# Designing a minibinder against bacterial peptide deformylase

The binder covers a surface of bacterial peptide deformylase where helices, strands and loops bring hydrophobic side chains together with lysines and arginines. All structures here are computed, and every outcome is a prediction from a modelled interface rather than a measurement.

Target sequence: MAIREVLTAPDPRLRQQCKAVQNISEVQELIQDLLDTMHASGHSVGIAAPQIGVLERVIVIDCTKHVKKSLGPLVLVNPVILQREDSYAMREGCMSLPDFLGPVTRARRIKVSALNREGQTIEIQAAKFEAVVIQHEIDHLDGILFIDRVSSPRTELIRRSEQMQKPEA

Starting binder, 71 residues: SLLDEYRKQMLEILKSMPLEEAVKAIIKEFEEEMDPDEIFKMILELIEEHSKKPEEDKRIAQRVFEDYLSF

Predicted structure:
Amino acid sequence: MAIREVLTAPDPRLRQQCKAVQNISEVQELIQDLLDTMHASGHSVGIAAPQIGVLERVIVIDCTKHVKKSLGPLVLVNPVILQREDSYAMREGCMSLPDFLGPVTRARRIKVSALNREGQTIEIQAAKFEAVVIQHEIDHLDGILFIDRVSSPRTELIRRSEQMQKPEA
Amino acid sequence: SLLDEYRKQMLEILKSMPLEEAVKAIIKEFEEEMDPDEIFKMILELIEEHSKKPEEDKRIAQRVFEDYLSF
């Protein structure tokens, strides 16, 4: 059980397809490391296994401090989006791309099937902010970074330093 | 108007606690009613209008908001 280093682009593991988990007992330490790493950041709302160098289909989400009616902390093993409804655009950032923000359009509402930490099949429905975070983390399992989904990256992808303070004129 | 009411509520929160906590609380309180970027724009407007140190407070609010976007 450990706080792990979060990998940043261009680490090639961020671009790999993750393997489905076949034995839930074998990923218990991975699940705990993901939770510990996410919570140690103080502000992260999600993390996926490839971000700590493990190419397994495991994500964790915790929007409880960001969303009033949160689903609570989630552990999603082998997640699959069953339904997507409507569109929702918001700016996204990522711990694996710490210098960038950009607008991404995702499904506004989703239904997801996954295994929980105990290996039980669960189905969840999420909307807006939580739906965006879950879709962002599922993309990591397929080697997809949010910058891939920015429609016009040359004009819409913003470096954080450009938003922190206006330069002296 | 509805936006005027949101603005009043946000200002009360900004006055009631330290700025970093206030920004987080406002985003959480209004995320069902407004998109995060809309909320943040209104926070910056309120800081400009009411803060004794608007440039410093806007930088703090910007950092908090960027942390909110850490997926």
């Amino acid at each position: 059980m450990a706080i792990r280093e979060v990998l940043t682009a261009p680490d090639p593991r961020l671009r790999q397809q993750c393997k489905a988990v076949q034995n839930i007992s074998e990923v218990q330490e991975l699940i705990q490391d993901l939770l510990d790493t996410m919570h140690a950041s103080g502000h992260s709302v999600g993390i996926a296994a490839p971000q700590i160098g493990v190419l397994e289909r495991v994500i964790v989400i915790d929007c409880t401090k960001h969303v009033k009616k949160s689903l609570g902390p989630l552990v999603l093993v082998n997640p699959v989006i069953l339904q997507r409804e409507d569109s929702y655009a918001m700016r996204e950032g990522c711990m694996s791309l710490p210098d960038f923000l950009g607008p991404v359009t995702r499904a506004r509402r989703i239904k997801v099937s996954a295994l929980n930490r105990e290996g039980q099949t669960i189905e969840i429905q999420a909307a807006k902010f939580e739906a965006v975070v879950i879709q962002h983390e599922i993309d990591h399992l397929d080697g997809i970074l949010f910058i891939d989904r920015v429609s016009s990256p040359r004009t819409e992808l913003i470096r954080r330093s450009e938003q922190m303070q206006k330069p002296e004129a | 108007s509805l936006l005027d009411e949101y603005r009043k509520q946000m200002l009360e929160i900004l006055k009631s606690m330290p700025l970093e906590e206030a920004v987080k609380a406002i985003i959480k309180e209004f995320e069902e009613e407004m998109d995060p970027d809309e909320i943040f724009k209104m926070i910056l407007e309120l800081i400009e209008e009411h803060s004794k140190k608007p440039e410093e407070d806007k930088r703090i609010a910007q950092r908090v908001f960027e942390d909110y976007l850490s997926f």

Each mutant is made from the best design so far, and edits always name binder residues.

## Mutant 1

Problem: Binder D37 forms a salt bridge with target R91, and binder S70 shares a backbone hydrogen bond with target V45. How does D37I+S70T fare?

Solution: It scores far below the start. I37 lies against target G42, H43 and K65, while T70 keeps its bond and adds target H43, G93, C94 and M95. Losing the salt bridge may be the cost, though the edits are not separated.

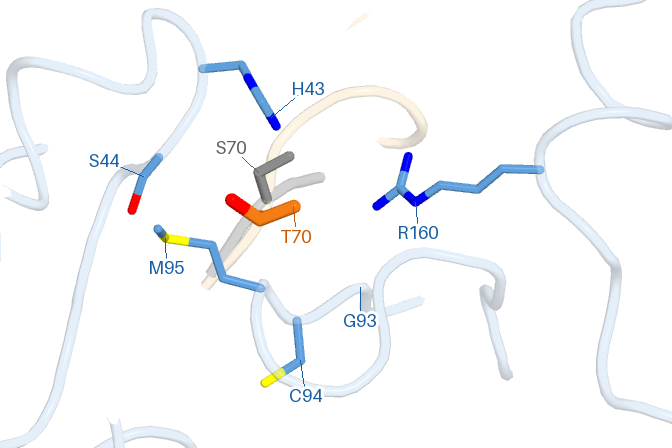
S70T near target H43, G93, C94 and M95, with the old side chain gray, the new one orange and target residues blue. Throughout, dashed lines are the polar contacts of just the one model drawn; the text counts only contacts that most of the models share.

## Mutant 2

Problem: Binder P36 grazes target Y88 and M90, and binder Y68 rests against target H66 and F129. What does P36A+Y68F do?

Solution: The pair scores below the start. F68 keeps both neighbours, and the A36 backbone bonds to target Y88. The contacts do not explain the drop; proline's rigidity or tyrosine's hydroxyl may matter.

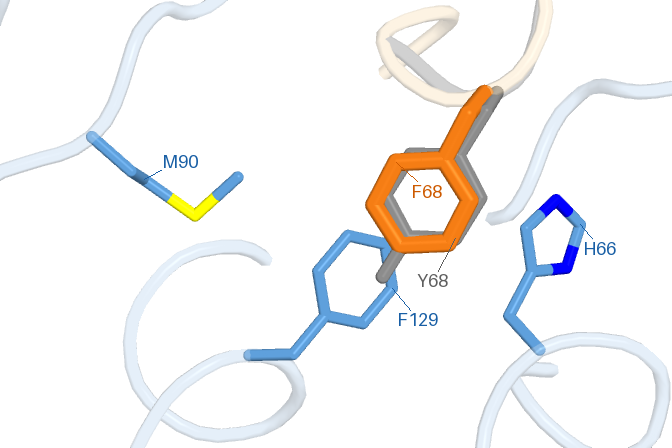
Y68F beside target H66, M90 and F129.

## Mutant 3

Problem: D37L+Q62E replaces the partner of target R91 and a helix 4 glutamine with no lasting contact. What follows?

Solution: This mutant scores far below the start and cannot be placed reliably on the target. Leucine cannot form a salt bridge, which again suggests that D37 matters, although Q62E may contribute.

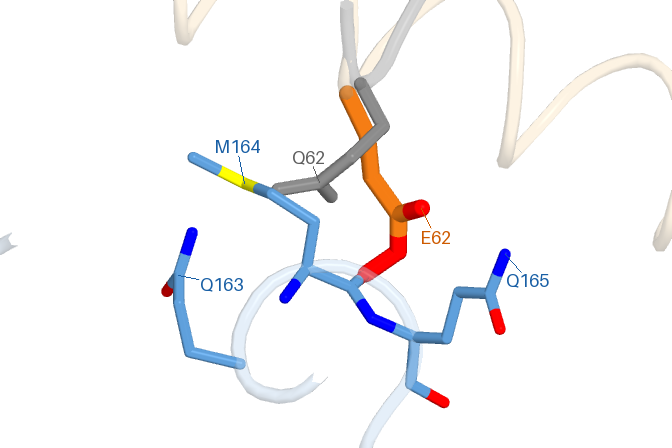
Q62E with target Q163, M164 and Q165.

## Mutant 4

Problem: The binder's last residue, F71, nestles among target V45, M90, E92, F129, V132, V133 and H136. How does F71Y compare?

Solution: Tyrosine scores below phenylalanine. It gains a hydrogen bond to the backbone of target R91 but loses target M90. This largely hydrophobic pocket probably accommodates the extra hydroxyl poorly.

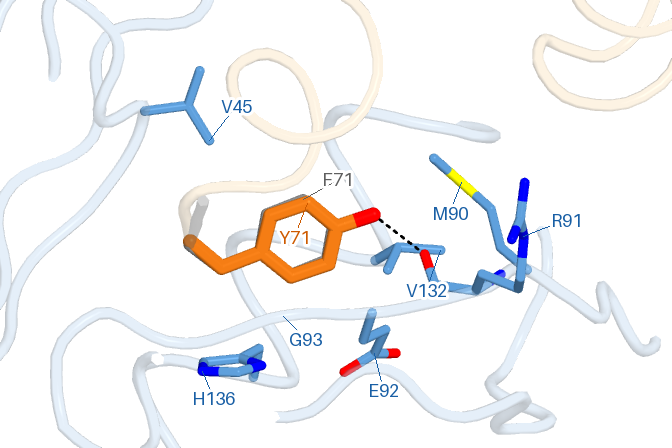
F71Y among target V45, M90, R91, V132 and H136.

## Mutant 5

Problem: Binder L69 touches target R91 and L101, while binder F71 occupies the pocket. Where does L69F+F71S land?

Solution: Far below the start, with no dependable pose. Serine likely leaves the pocket empty, though added bulk at binder position 69 could also hurt.

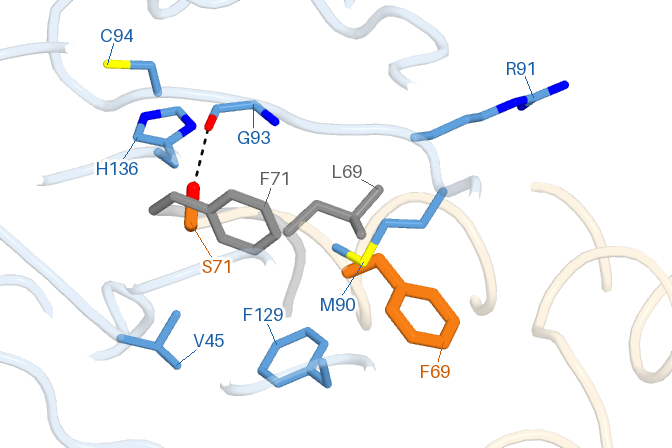
L69F+F71S with target V45, M90, R91, F129 and H136.

## Mutant 6

Problem: Binder S70 meets target V45 through its backbone. What is the effect of S70N?

Solution: It scores level with the start, which stays the best design so far. N70 retains the bond and touches target H43. A backbone interaction plausibly tolerates either small polar side chain.

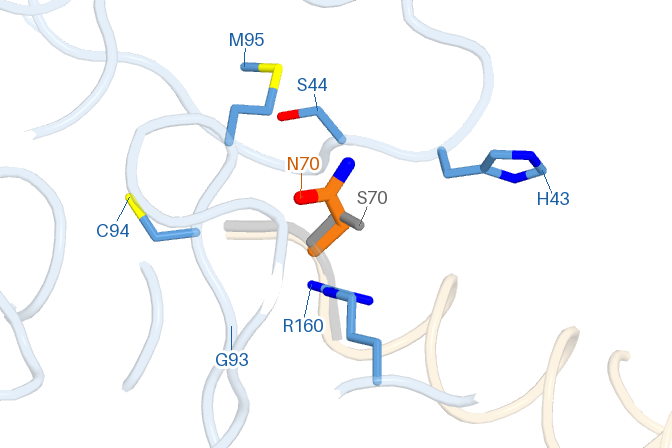
S70N near target H43, S44 and G93.

## Mutant 7

Problem: Binder K28, in helix 2, bonds to the backbone of target T64 and lies along target K65 through K68. Binder D37 pairs with target R91. How does K28D+D37E perform?

Solution: It scores far below the start. E37 preserves the salt bridge, but D28 reaches only target K68. The short aspartate probably covers this loop poorly, though the longer acid at position 37 may share the blame.

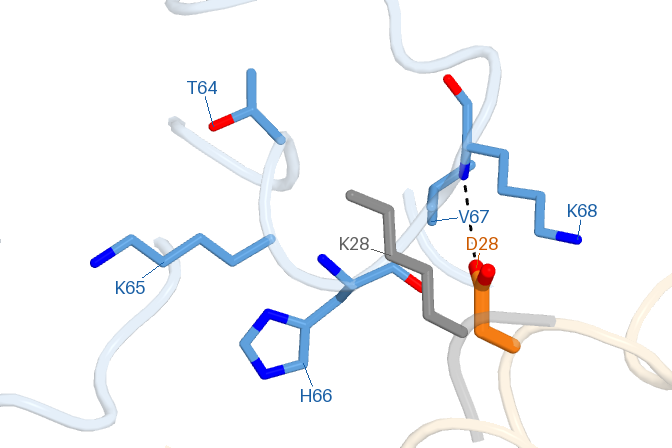
K28D beside the target loop from T64 to K68.

## Mutant 8

Problem: Binder R59, in helix 4, only brushes target M164. Does reversing its charge with R59E matter?

Solution: The mutant scores about the same as the start and is not kept. E59 has no stable partner, suggesting a peripheral position.

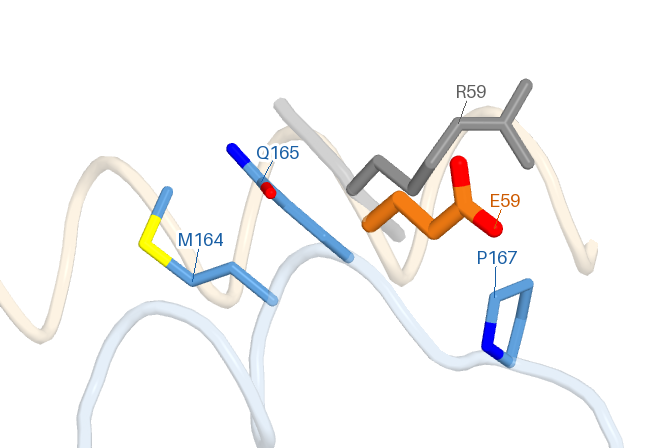
R59E with target M164, Q165 and P167.

## Mutant 9

Problem: R59K keeps the positive charge at that glancing contact with target M164. What happens?

Solution: It scores on a par with the start, so R59 stays. K59 also makes no lasting contact, and charge here seems unimportant.

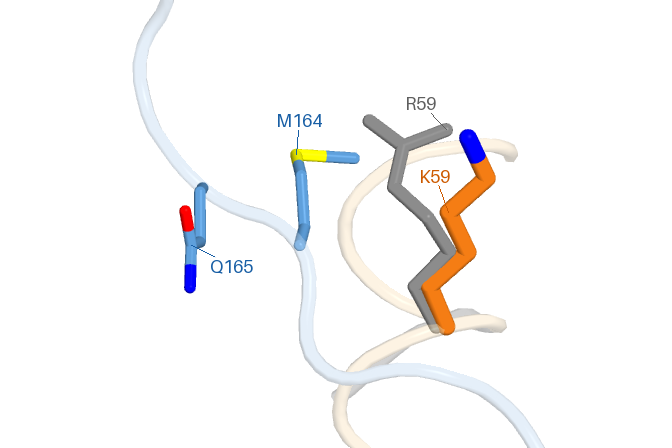
R59K with target M164 and Q165.

## Mutant 10

Problem: Binder L69, in helix 4, touches target R91 and L101 and shares a backbone bond with target G93. How does L69V fare?

Solution: It scores above the start and becomes the best design so far. V69 keeps the bond and sits against target M90 and R91, and binder F65 now reaches that arginine too. The smaller side chain may let the helix settle differently, although some neighbouring contacts are lost.

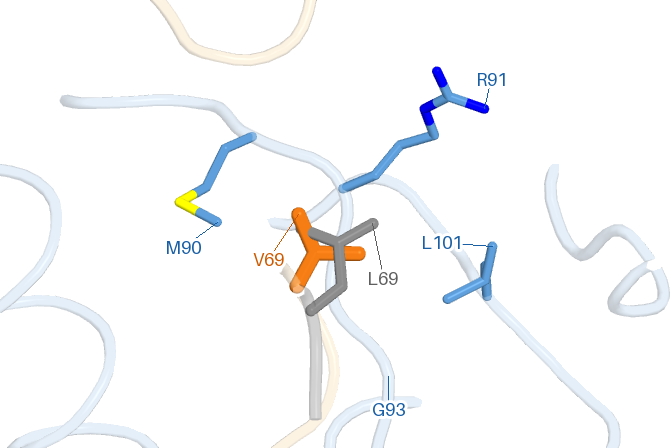
L69V among target M90, R91, G93 and L101.

## Mutant 11

Problem: Binder E66 now touches target L101, bonds to target S161 and forms a salt bridge with target R160. Binder V69 meets target M90 and R91. What does E66K+V69E do?

Solution: It scores far below the L69V design, and its placement is uncertain. Lysine may repel target R160, and glutamate may disrupt nonpolar packing; either could be responsible.

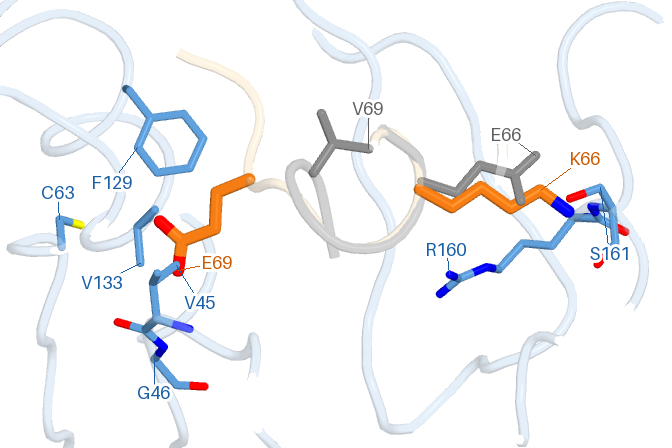
E66K+V69E laid onto the earlier design's pose, with target V45, F129, R160 and S161.

## Mutant 12

Problem: Binder I27, in helix 2, has no consistent contact with the target. What comes of I27L?

Solution: Leucine scores above the best design so far and is carried forward. It only skims target H66, but binder E29 gains a salt bridge with target K68, and binder E31 shifts its hydrogen bond from the backbone of target K68 to that of F129. The benefit may be indirect, through how the helix sits.

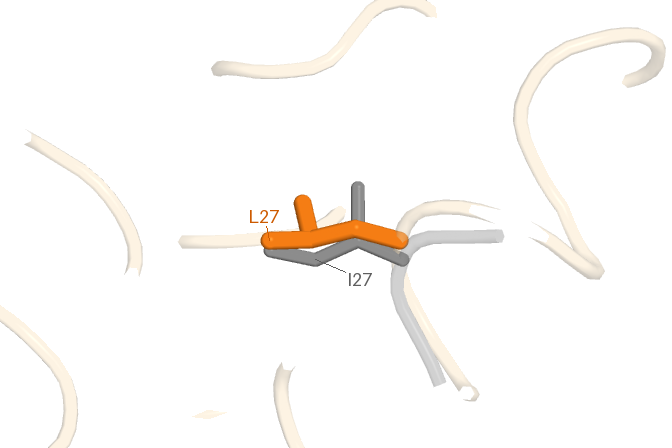
I27L, with no target residue close enough to draw.

## Mutant 13

Problem: Binder D35, in a loop, touches target Y88. Binder S70 now touches target G93 and bonds to target R160. How does D35P+S70T compare?

Solution: The pair scores above the best design so far, and both edits are kept. Those contacts persist, and T70 adds target H43, C94 and M164. Proline may stiffen the loop and threonine may improve packing, but neither can be credited alone. S70T also appears in mutant 1, which points to D37I as the likelier problem there.

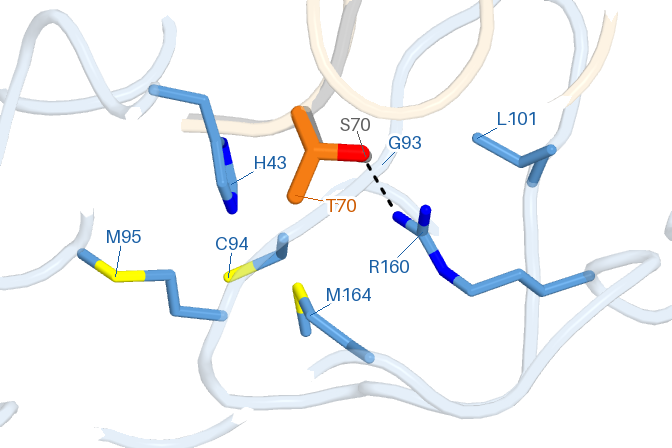
S70T among target H43, G93, C94, R160 and M164.

## Mutant 14

Problem: Binder F71 still sits in the pocket, its backbone bonded to target G93 and M95. What does F71S do alone?

Solution: Serine scores far below the best design so far and yields no trustworthy pose. The isolated edit suggests that burying the ring anchors the interface.

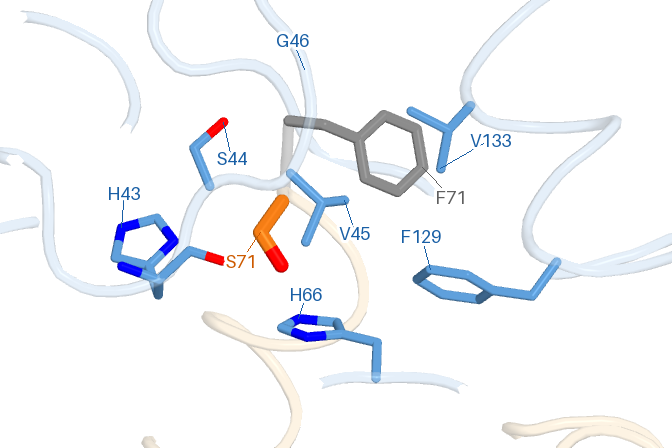
F71S laid onto the earlier design's pose, with target V45, F129 and V133.

## Mutant 15

Problem: Binder E31 touches target V67 and F129 and bonds to the latter's backbone, while binder F71 fills the pocket. Where does E31Y+F71M land?

Solution: It scores below the best design so far. Y31 meets target V67 and K68 but loses the bond. M71 stays in the pocket, gaining target M90 while losing V45 and F129. Methionine may only partly replace the ring, though either edit could cause the drop.

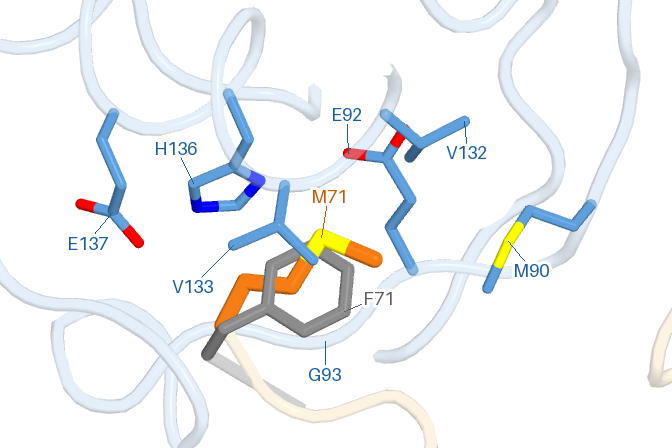
F71M among target M90, E92, V132, V133 and H136.

## Mutant 16

Problem: Binder K53 lies in a loop with no regular target partner. What is the effect of K53E?

Solution: It scores even with the best design so far and is not kept. E53 likewise finds no partner, which probably explains the tolerance.

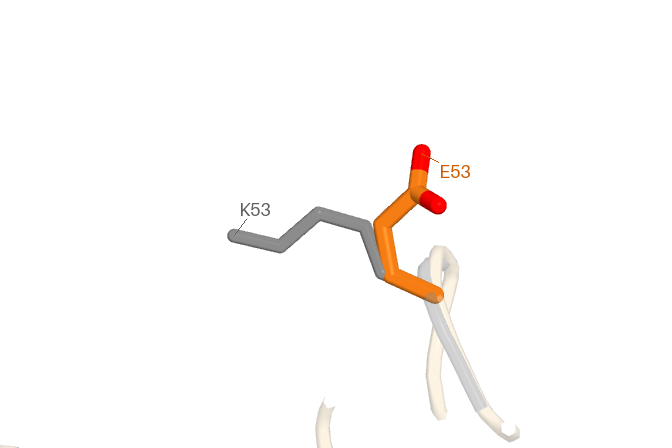
K53E, with no target residue near enough to show.

## What the target wants

The overall best is mutant 13, carrying I27L+D35P+L69V+S70T. It scores far above the start, and its interface is predicted with confidence.

Final sequence: SLLDEYRKQMLEILKSMPLEEAVKAILKEFEEEMPPDEIFKMILELIEEHSKKPEEDKRIAQRVFEDYVTF

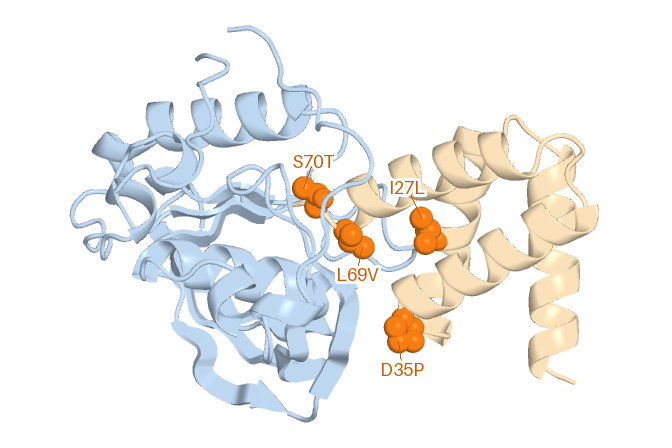
The final complex, with the target pale blue, the binder pale orange and side chains that differ from the start as orange spheres.

The predictions favor phenylalanine at binder position 71, enclosed by target V45, F129, V132, V133 and H136. Beside it, they prefer valine to leucine at 69 and accept a small polar residue at 70. Leucine at 27 seems to help indirectly, while proline at 35 and threonine at 70 are supported only as a pair.

Around that anchor, the best model keeps binder K28 along the target loop from T64 to K68, binder D37 against target R91, binder E66 near target R160 and S161, and binder E31 and Y68 on target F129. Evidence for these comes from combined edits, so each one's share is uncertain.

The predictions argue against shrinking the terminal ring or adding a hydroxyl to it. More tentatively, they disfavor hydrophobic residues at binder position 37, charge reversals at 28 or 66, and bulk or charge at 69. Changing the charge at 53 or 59 makes little predicted difference.